Client: The target is a DUF5666 domain-containing protein from Flavilitoribacter nigricans: MSMTRLLAALGLFMLTLNACSAPEKAPDHFIKGTVEGIQNGKDGYTAKIKTEDNETYFVTVSTANLSDPTQYKAVEIGSVIEVQGDEWTMGEDKQITVRQMK

The starting antibody Fv, numbered sequentially along each chain, is: VH: QVQLLESGAVLARPGTSVKISCKASGFIDTYDIDHWVKQRPGQGLEWIGGNNAAFDRKMYDPKFQGRVTITADTSTSTVFMELSSLRSEDTAVYYCARGHDPNFYYWGQGTLVTVSS VL: DIQMTQSPSSLSASVGDRVTITCKASQDVGRFLSWYQQKPEKAPKSLIYYIDNLADGVPSRFSGSGSGTDYTLTISSLQPEDFATYYCLQHKKTPVTFGGGTKVEIK

A model of the two together, with the target as the first chain:
């Protein structure tokens, strides 16, 4: 049996195994940053945060959007927060509708 | 409860500018994003630009870049859009919209701008 | 730019009919898809946000669904006040773009 036929069989087998074991959802991707600005609203706030990689995010936290409303925490300038949510952009400004926070 | 009231209709000449106001009544929410939307007669909706007034962050559709300026006066809950170098294709109704999570939740009544040569 | 292709551009329907309007995005817009209703000479009105959440005061006969690039607005039993033009919108990234609209007319 040629090396080529053996590699093709293993490749197909590996693909089927990977498809069967793939998780339903990727692990939650949390973004950690230091709060540089805060604007409060009636049901939450938007915080401008800076990551260690010098990336800026605008994250909006409200009890209505949190998967678990008891995670809600007020923040102040200088707080370090970790958030996960739905990402969108306004120009170059990265926005997060927060779903979870630590 | 939030109502957006826009300024009155404008008749303008080509090459001039127009500035439209949009005042929110009721509860003030400082993290809302302000949007402006154009609708030509008998046509669909077209986004002009947006402004995160709380953080002074603006974005414009490239088709309007250089001719449009969105500003805000948060003390009066009023947003403005200025459109310069007016042309006949700028004849349209201009809507303000406001919201955050979700965006575009509240809409103004629209301001008709007519550009006639 | 993300293009939103809305179908059909118009349809004729009777009171009580089930109406389905589709919106296809040129790339994945995630949950940042919303629907608006506009009657002649009136401002647009928020109908559905985040794919399937009804705006305040919107009757339960309206529903939204979809994911990725394919989204649907459904009116389960059309009422006289539902004859209007409907628009989808994505705000996943700027420029914010609307579908071309679907005019729902009396048959």
């Amino acid at each position: 049996m040629s090396m080529t036929r053996l590699l093709a069989a293993l490749g197909l087998f590996m693909l089927t195994l990977n498809a069967c074991s793939a998780p339903e959802k990727a692990p939650d991707h949390f973004i950690k940053g230091t709060v540089e600005g805060i604007q409060n609203g009636k049901d939450g706030y938007t915080a401008k945060i800076k990551t260690e990689d010098n990336e800026t995010y605008f994250v909006t936290v409200s009890t209505a959007n949190l998967s678990d409303p008891t995670q809600y925490k007020a923040v102040e300038i200088g707080s370090v927060i970790e958030v996960q949510g739905d990402e969108w952009t306004m120009g170059e400004d990265k926005q997060i509708t927060v779903r979870q926070m630590k | 409860q939030v109502q957006l009231l826009e300024s009155g209709a404008v008749l303008a000449r080509p090459g001039t500018s127009v500035k439209i106001s949009c005042k929110a009544s009721g509860f003030i929410d400082t993290y809302d994003i302000d949007h402006w939307v154009k609708q030509r007669p008998g046509q669909g909706l077209e986004w002009i630009g947006g402004n995160n007034a709380a953080f002074d962050r603006k974005m414009y559709d490239p088709k309007f870049q250089g001719r449009v300026t969105i500003t805000a006066d948060t003390s009066t809950s009023t947003v403005f859009m200025e459109l310069s170098s007016l042309r006949s294709e700028d004849t349209a109704v201009y809507y303000c919209a406001r919201g955050h999570d979700p965006n575009f939740y509240y809409w103004g009544q629209g301001t008709l701008v007519t550009v006639s040569s | 730019d993300i293009q939103m292709t809305q179908s059909p551009s118009s349809l004729s329907a009777s009171v009580g009919d089930r109406v389905t309007i589709t919106c296809k995005a040129s790339q994945d817009v995630g949950r940042f898809l919303s629907w608006y209703q506009q009657k002649p000479e009136k401002a647009p009105k928020s109908l559905i946000y985040y794919i399937d959440n009804l705006a305040d005061g919107v009757p339960s006969r309206f529903s939204g669904s979809g994911s990725g690039t394919d989204y649907t607005l459904t009116i389960s039993s059309l009422q006289p006040e539902d004859f209007a033009t409907y628009y989808c919108l994505q705000h996943k990234k700027t420029p914010v773009t609307f579908g071309g609209g679907t005019k729902v007319e009396i048959k």

Consultant: Every structure and binding outcome here is a computational estimate, and none has been measured.

Client: If we make heavy-chain T30N + light-chain V96F, do we lose affinity?

Consultant: No, we are predicted to gain it, so this becomes the parent sequence. Heavy-chain N30 keeps threonine's hydrogen bond to the target's N40 backbone and adds packing against Q39 and N40. Light-chain F96 reaches target W88, which the shorter valine does not steadily touch. Either substitution could contribute.

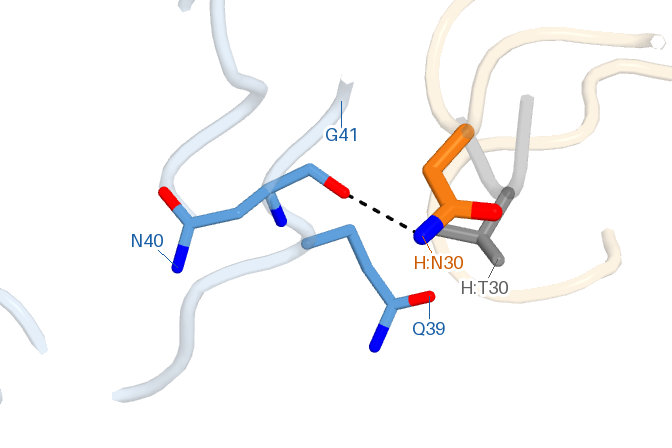
Heavy-chain T30N beside target Q39, N40 and G41, with the old side chain gray, the new one orange and target residues blue. Each close-up shows one of several predicted models, with close polar atoms joined by dashes; the description keeps to bonds found in a majority of the models.

Client: Briefly: heavy-chain F55L + light-chain Y50V + T94F + F96H, and binding?

Consultant: The prediction is severe impairment, with no reliable bound arrangement. In the parent sequence, heavy-chain F55 lies across target G37, I38, Q39, T46, K48 and F58, while light-chain Y50, T94 and F96 meet target R99, T89 to G91, and W88, respectively. Disturbing all these together may remove too much support.

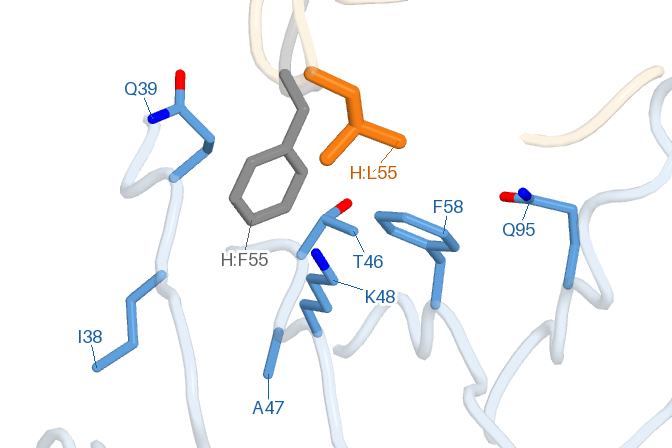
Heavy-chain F55L, overlaid on the parent sequence's pose, near target Q39, T46, K48 and F58.

Client: What is your verdict on heavy-chain Y31N + H100L + D101A + light-chain N53D: a help, a hindrance, or neither?

Consultant: A predicted help, and all four carry forward. Heavy-chain N31 gives up tyrosine's hydrogen bonds to the target's D43 and G44 backbone, but bonds to both backbone and side chain of T46. Heavy-chain L100 rests against target S62, where histidine only grazed N65, and heavy-chain A101 trades a hydrogen bond with target T97 for packing on W88. Light-chain position 53 stays out of steady contact. The heavy chain may simply fit better.

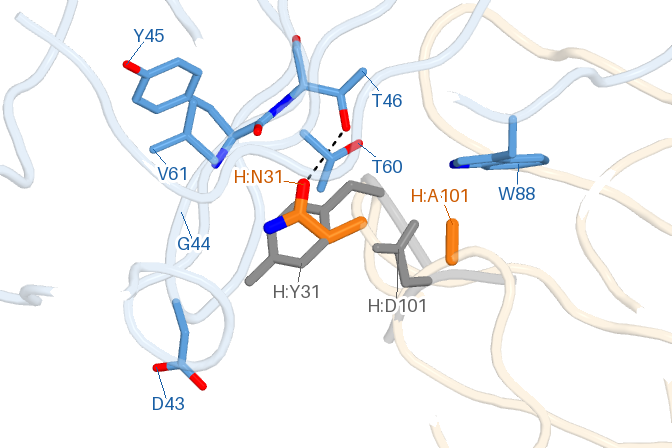
Heavy-chain Y31N and D101A near target Y45, T46, T60 and W88, with the old binder overlaid on the new pose.

Client: Consider heavy-chain A54E + P102M. Does it raise, lower, or preserve binding?

Consultant: It lowers predicted binding sharply, leaving no trustworthy pose. Heavy-chain A54 sits against target Q39 and T46, perhaps with little room for a charged glutamate. Heavy-chain P102 touches target W88, and methionine lacks the ring that may hold this CDR-H3 loop in shape.

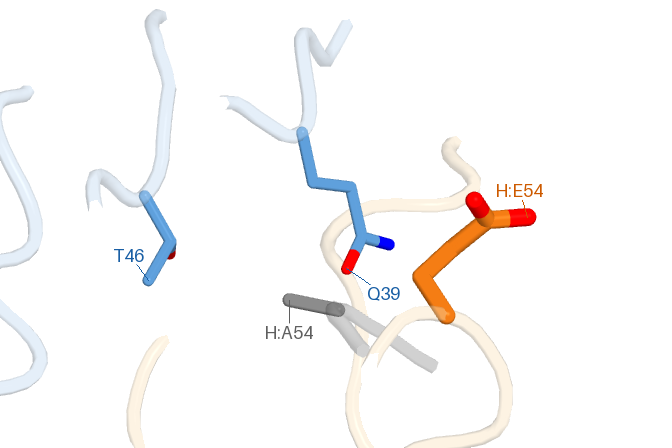
Heavy-chain A54E beside target Q39 and T46.

Client: Is heavy-chain N31D + N52S tolerated without loss of affinity?

Consultant: Yes, predicted affinity is about unchanged, and the parent sequence stays. Aspartate resembles asparagine in shape, and heavy-chain D31 keeps the hydrogen bonds to target T46 while adding one to the Y45 backbone. Heavy-chain S52 still touches target M90.

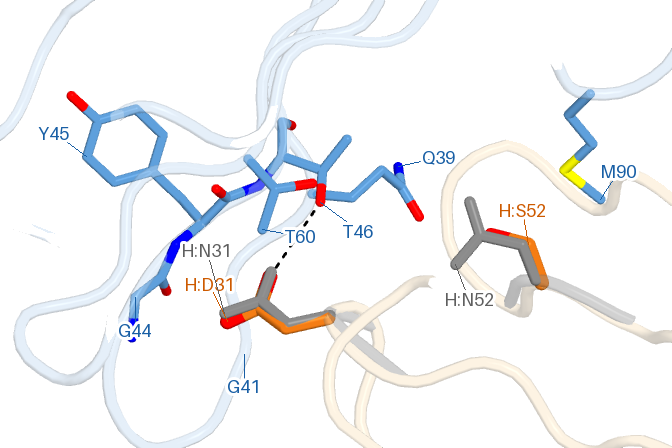
Heavy-chain N31D and N52S with target Y45, T46, T60 and M90.

Client: If we make heavy-chain Y106L + light-chain L54Q + A55E + T94S, do we lose affinity?

Consultant: Yes, modelled affinity falls. Light-chain S94 retains threonine's contacts with target T89, M90 and G91, and the other three positions have no steady target contact before or after. Heavy-chain N52 does lose target M90, and heavy-chain P102 loses target W88. An indirect effect on the loops is possible, but the contacts give no clear cause.

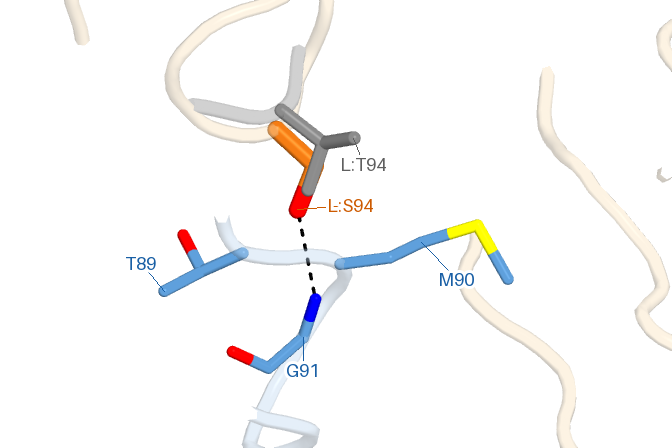
Light-chain T94S beside target T89, M90 and G91.

Client: Briefly: heavy-chain P102L + light-chain Y50L, and binding?

Consultant: Greatly impaired, by prediction. Heavy-chain L102 meets target D86 and T97 in place of W88, exchanging an aromatic partner for polar ones less suited to leucine. Light-chain L50 loses tyrosine's contact with target R99 and only brushes D86. Either loss could matter.

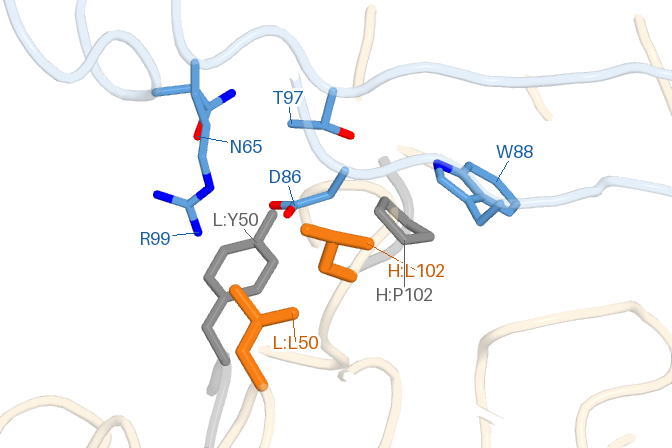
Heavy-chain P102L and light-chain Y50L near target D86, W88, T97 and R99.

Client: Would you call light-chain A55Q + F96V a help, a hindrance, or neither?

Consultant: A large predicted hindrance. Restoring valine at light-chain 96 removes its contact with target W88, and light-chain T94 loses its backbone hydrogen bond to target T89. Light-chain position 55 has no steady target contact either way, so the missing aromatic ring is the likelier cause, though it is not isolated.

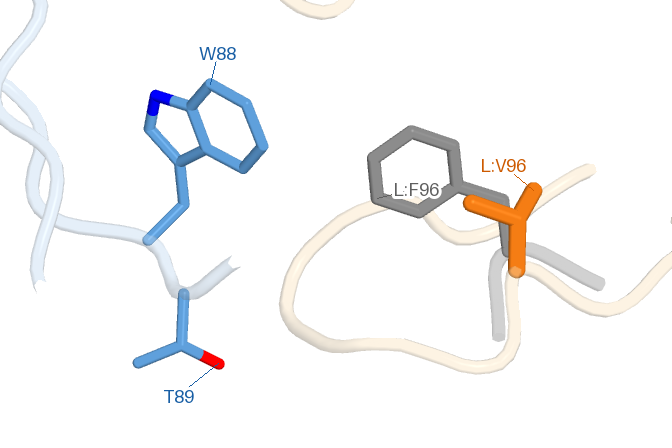
Light-chain F96V near target W88 and T89.

Client: Consider heavy-chain N52V + light-chain F32L. Does it raise, lower, or preserve binding?

Consultant: It raises predicted binding and becomes the parent sequence. Heavy-chain V52 keeps the contact with target M90, and a nonpolar side chain plausibly suits methionine better. Light-chain L32 still meets target D86 and W88 but releases E87. Elsewhere, heavy-chain N31 gains a hydrogen bond to the target's V61 backbone, while heavy-chain R57 gains packing on target M90 and loses its salt bridge to D93.

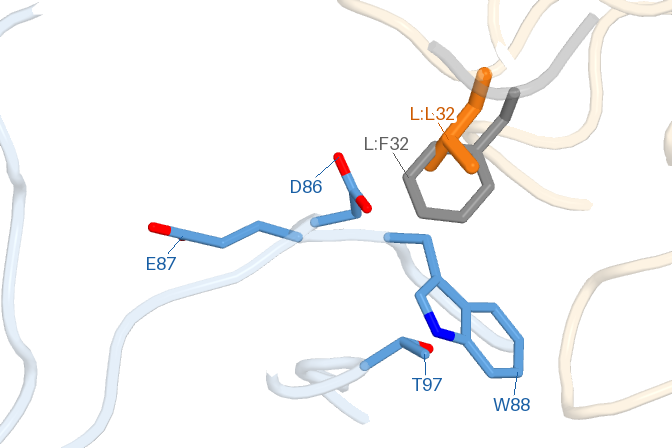
Light-chain F32L beside target D86, E87 and W88.

Client: Is heavy-chain F55G + light-chain K92H + T94I + F96G tolerated without loss of affinity?

Consultant: No, predicted affinity drops steeply, and no dependable pose emerges. The glycines remove the rings facing the target's Q39 and F58 patch and its W88. Light-chain K92 and T94, which hydrogen-bond to the target backbone at E87, T89 and G91, change too, so no single substitution can be blamed.

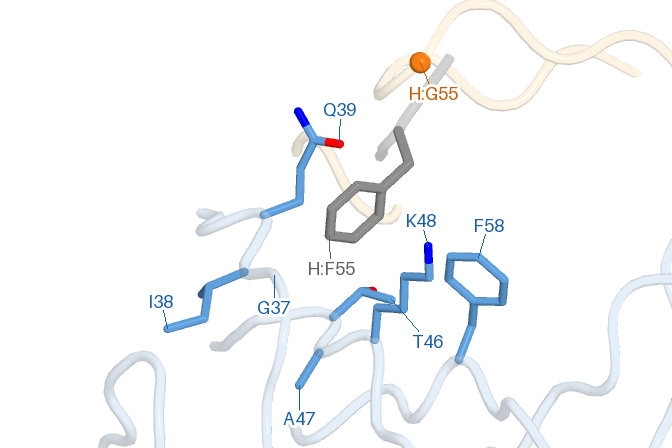
Heavy-chain F55G with target I38, Q39, T46, K48 and F58.

Client: If we make heavy-chain M59V + light-chain T94Q, do we lose affinity?

Consultant: Yes, it is expected to fall. The shorter heavy-chain V59 keeps target M90 but no longer reaches G91. Light-chain Q94 touches both, yet loses threonine's hydrogen bonds to the target's T89 and G91 backbone. Heavy-chain R57 regains its salt bridge to target D93, apparently too little to compensate.

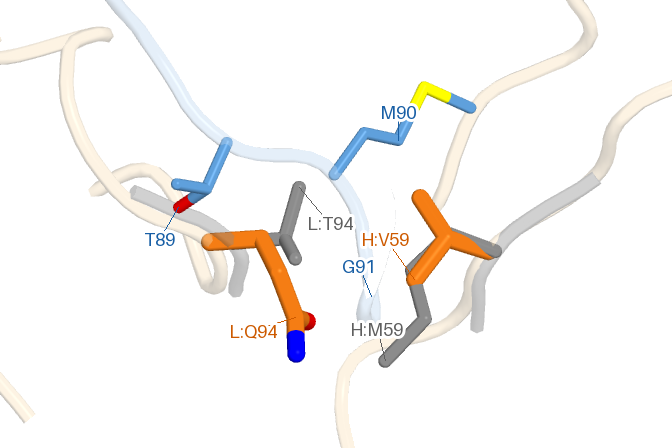
Light-chain T94Q and heavy-chain M59V beside target T89, M90 and G91.

Client: Briefly: heavy-chain F55L + light-chain F96I, and binding?

Consultant: Heavily impaired in the model. Heavy-chain L55 retains only target T46 from phenylalanine's broad patch, and light-chain I96 has no steady contact with target W88. Heavy-chain D29 also ends up near the like-charged target D43. Both replacements are hydrophobic, which suggests that a ring's size and flatness matter at one or both sites.

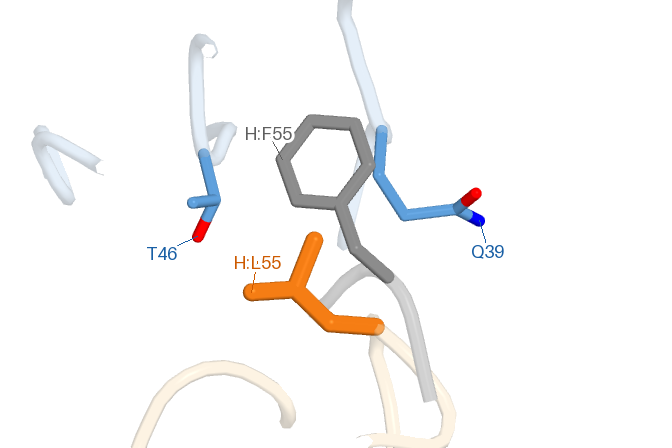
Heavy-chain F55L near target Q39 and T46, with the old binder overlaid on the new pose.

Client: Your verdict on heavy-chain N30S + L100P: a help, a hindrance, or neither?

Consultant: A hindrance, the predictions say. Heavy-chain S30 hydrogen-bonds to the target's N40 and G41 backbone but lacks asparagine's packing on Q39 and N40. Heavy-chain P100 loses leucine's contacts with target S62, N65 and T97. The extra hydrogen bond seems not to repay the lost packing.

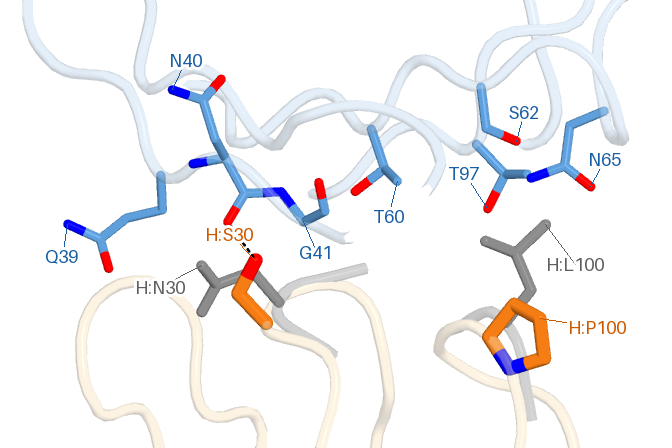
Heavy-chain N30S and L100P with target Q39, N40, G41, S62, N65 and T97.

Client: Consider heavy-chain N30T + F55R + R57V + light-chain K92F. Does it raise, lower, or preserve binding?

Consultant: It lowers computed binding greatly. Heavy-chain T30 shifts from target Q39 and N40 to the G41 to Y45 stretch, forming new hydrogen bonds. Heavy-chain R55 bonds to target Q39 and Q95 but covers much less of the patch, and heavy-chain V57 loses target F58 and Q95. Light-chain F92 keeps the backbone bond to target T89 but not E87. New polar contacts seem a poor substitute for the original fit.

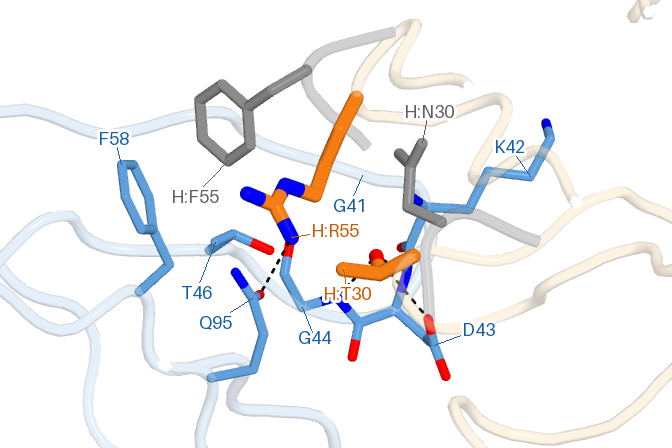
Heavy-chain F55R and N30T near target G41 to G44, T46, F58 and Q95, with the old binder overlaid on the new pose.

Client: Is heavy-chain A53H + R57K + F104M + light-chain H91Q tolerated without loss of affinity?

Consultant: Yes, with predicted affinity much the same, so the parent sequence stands. Heavy-chain K57 keeps target M90 and exchanges the F58 and Q95 contacts for a salt bridge with D93, perhaps an even trade. Before and after, heavy-chain 53 only skims target Q39, light-chain 91 only skims target W88, and heavy-chain 104 makes no steady contact.

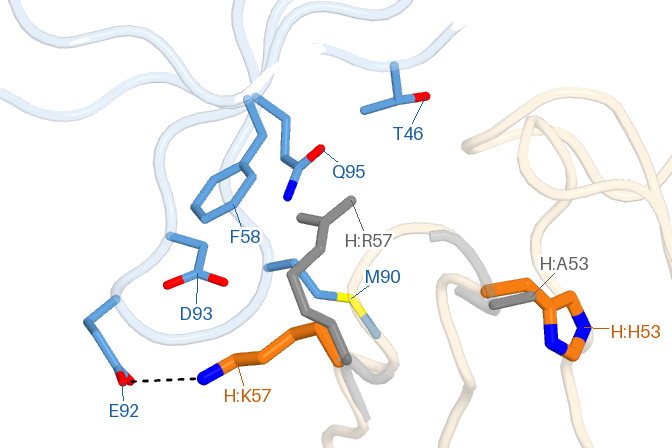
Heavy-chain R57K and A53H with target F58, M90, D93 and Q95.

Client: If we make heavy-chain P102I + light-chain Y50F + K92R + F96G, do we lose affinity?

Consultant: Yes, predicted affinity falls a long way. Heavy-chain I102 and light-chain G96 both lose target W88, and light-chain F50 keeps target D86 but loses R99. Light-chain R92 preserves lysine's hydrogen bonds to the target's E87 and T89 backbone. Other residues pick up W88, but apparently cannot stand in for proline and phenylalanine.

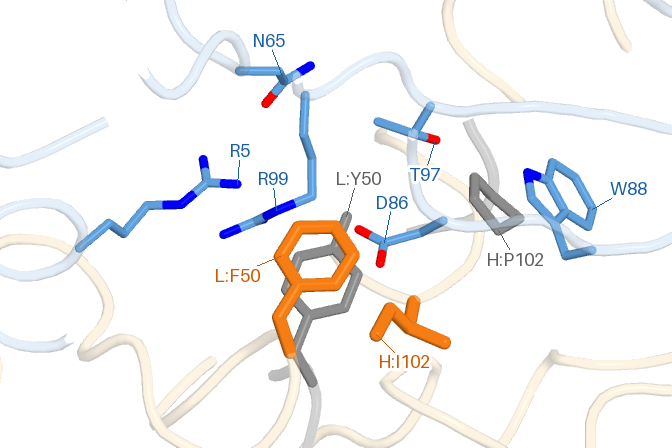
Light-chain Y50F and heavy-chain P102I near target D86, W88, T97 and R99.

Client: Which design comes out best overall?

Consultant: The one with heavy-chain T30N + Y31N + N52V + H100L + D101A and light-chain F32L + N53D + V96F. It is predicted to bind far better than the start, with a confidently modelled interface: VH: QVQLLESGAVLARPGTSVKISCKASGFIDNNDIDHWVKQRPGQGLEWIGGNVAAFDRKMYDPKFQGRVTITADTSTSTVFMELSSLRSEDTAVYYCARGLAPNFYYWGQGTLVTVSS VL: DIQMTQSPSSLSASVGDRVTITCKASQDVGRLLSWYQQKPEKAPKSLIYYIDDLADGVPSRFSGSGSGTDYTLTISSLQPEDFATYYCLQHKKTPFTFGGGTKVEIK

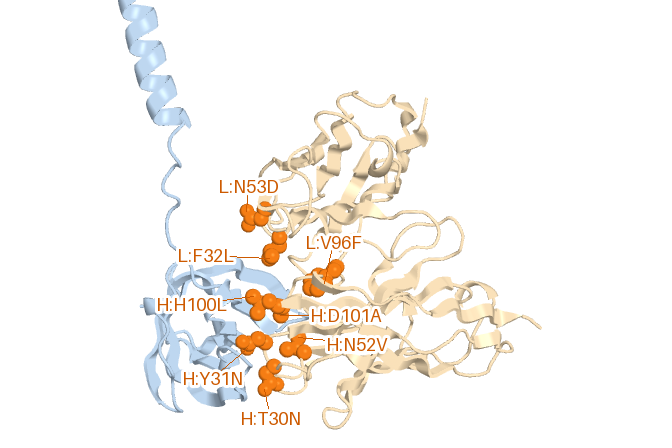
The whole final complex, with the target pale blue, the binder pale orange and side chains that differ from the start as orange spheres.

Client: What does this target want from a binder?

Consultant: The predictions favor nonpolar packing around target W88, from light-chain F96 and L32 and heavy-chain A101 and P102, and a broad aromatic face at heavy-chain 55 over the Q39, T46 and F58 patch. They favor heavy-chain V52 and M59 against target M90, heavy-chain L100 beside target S62, N65 and T97, and light-chain Y50 by target D86 and R99.

For polar contacts, they favor asparagine at heavy-chain 30 for target N40, asparagine or aspartate at heavy-chain 31 for target T46, and light-chain K92 and T94 along the target's E87 to G91 backbone. Either arginine or lysine appears to suit heavy-chain 57.

Substitutions always come in groups here, so individual roles are inferred. Still, every variant replacing heavy-chain F55, heavy-chain P102 or light-chain F96 is predicted to bind far worse, as is every one replacing light-chain Y50. The predictions favor leaving those rings in place and avoiding trades of close packing for an extra hydrogen bond or salt bridge.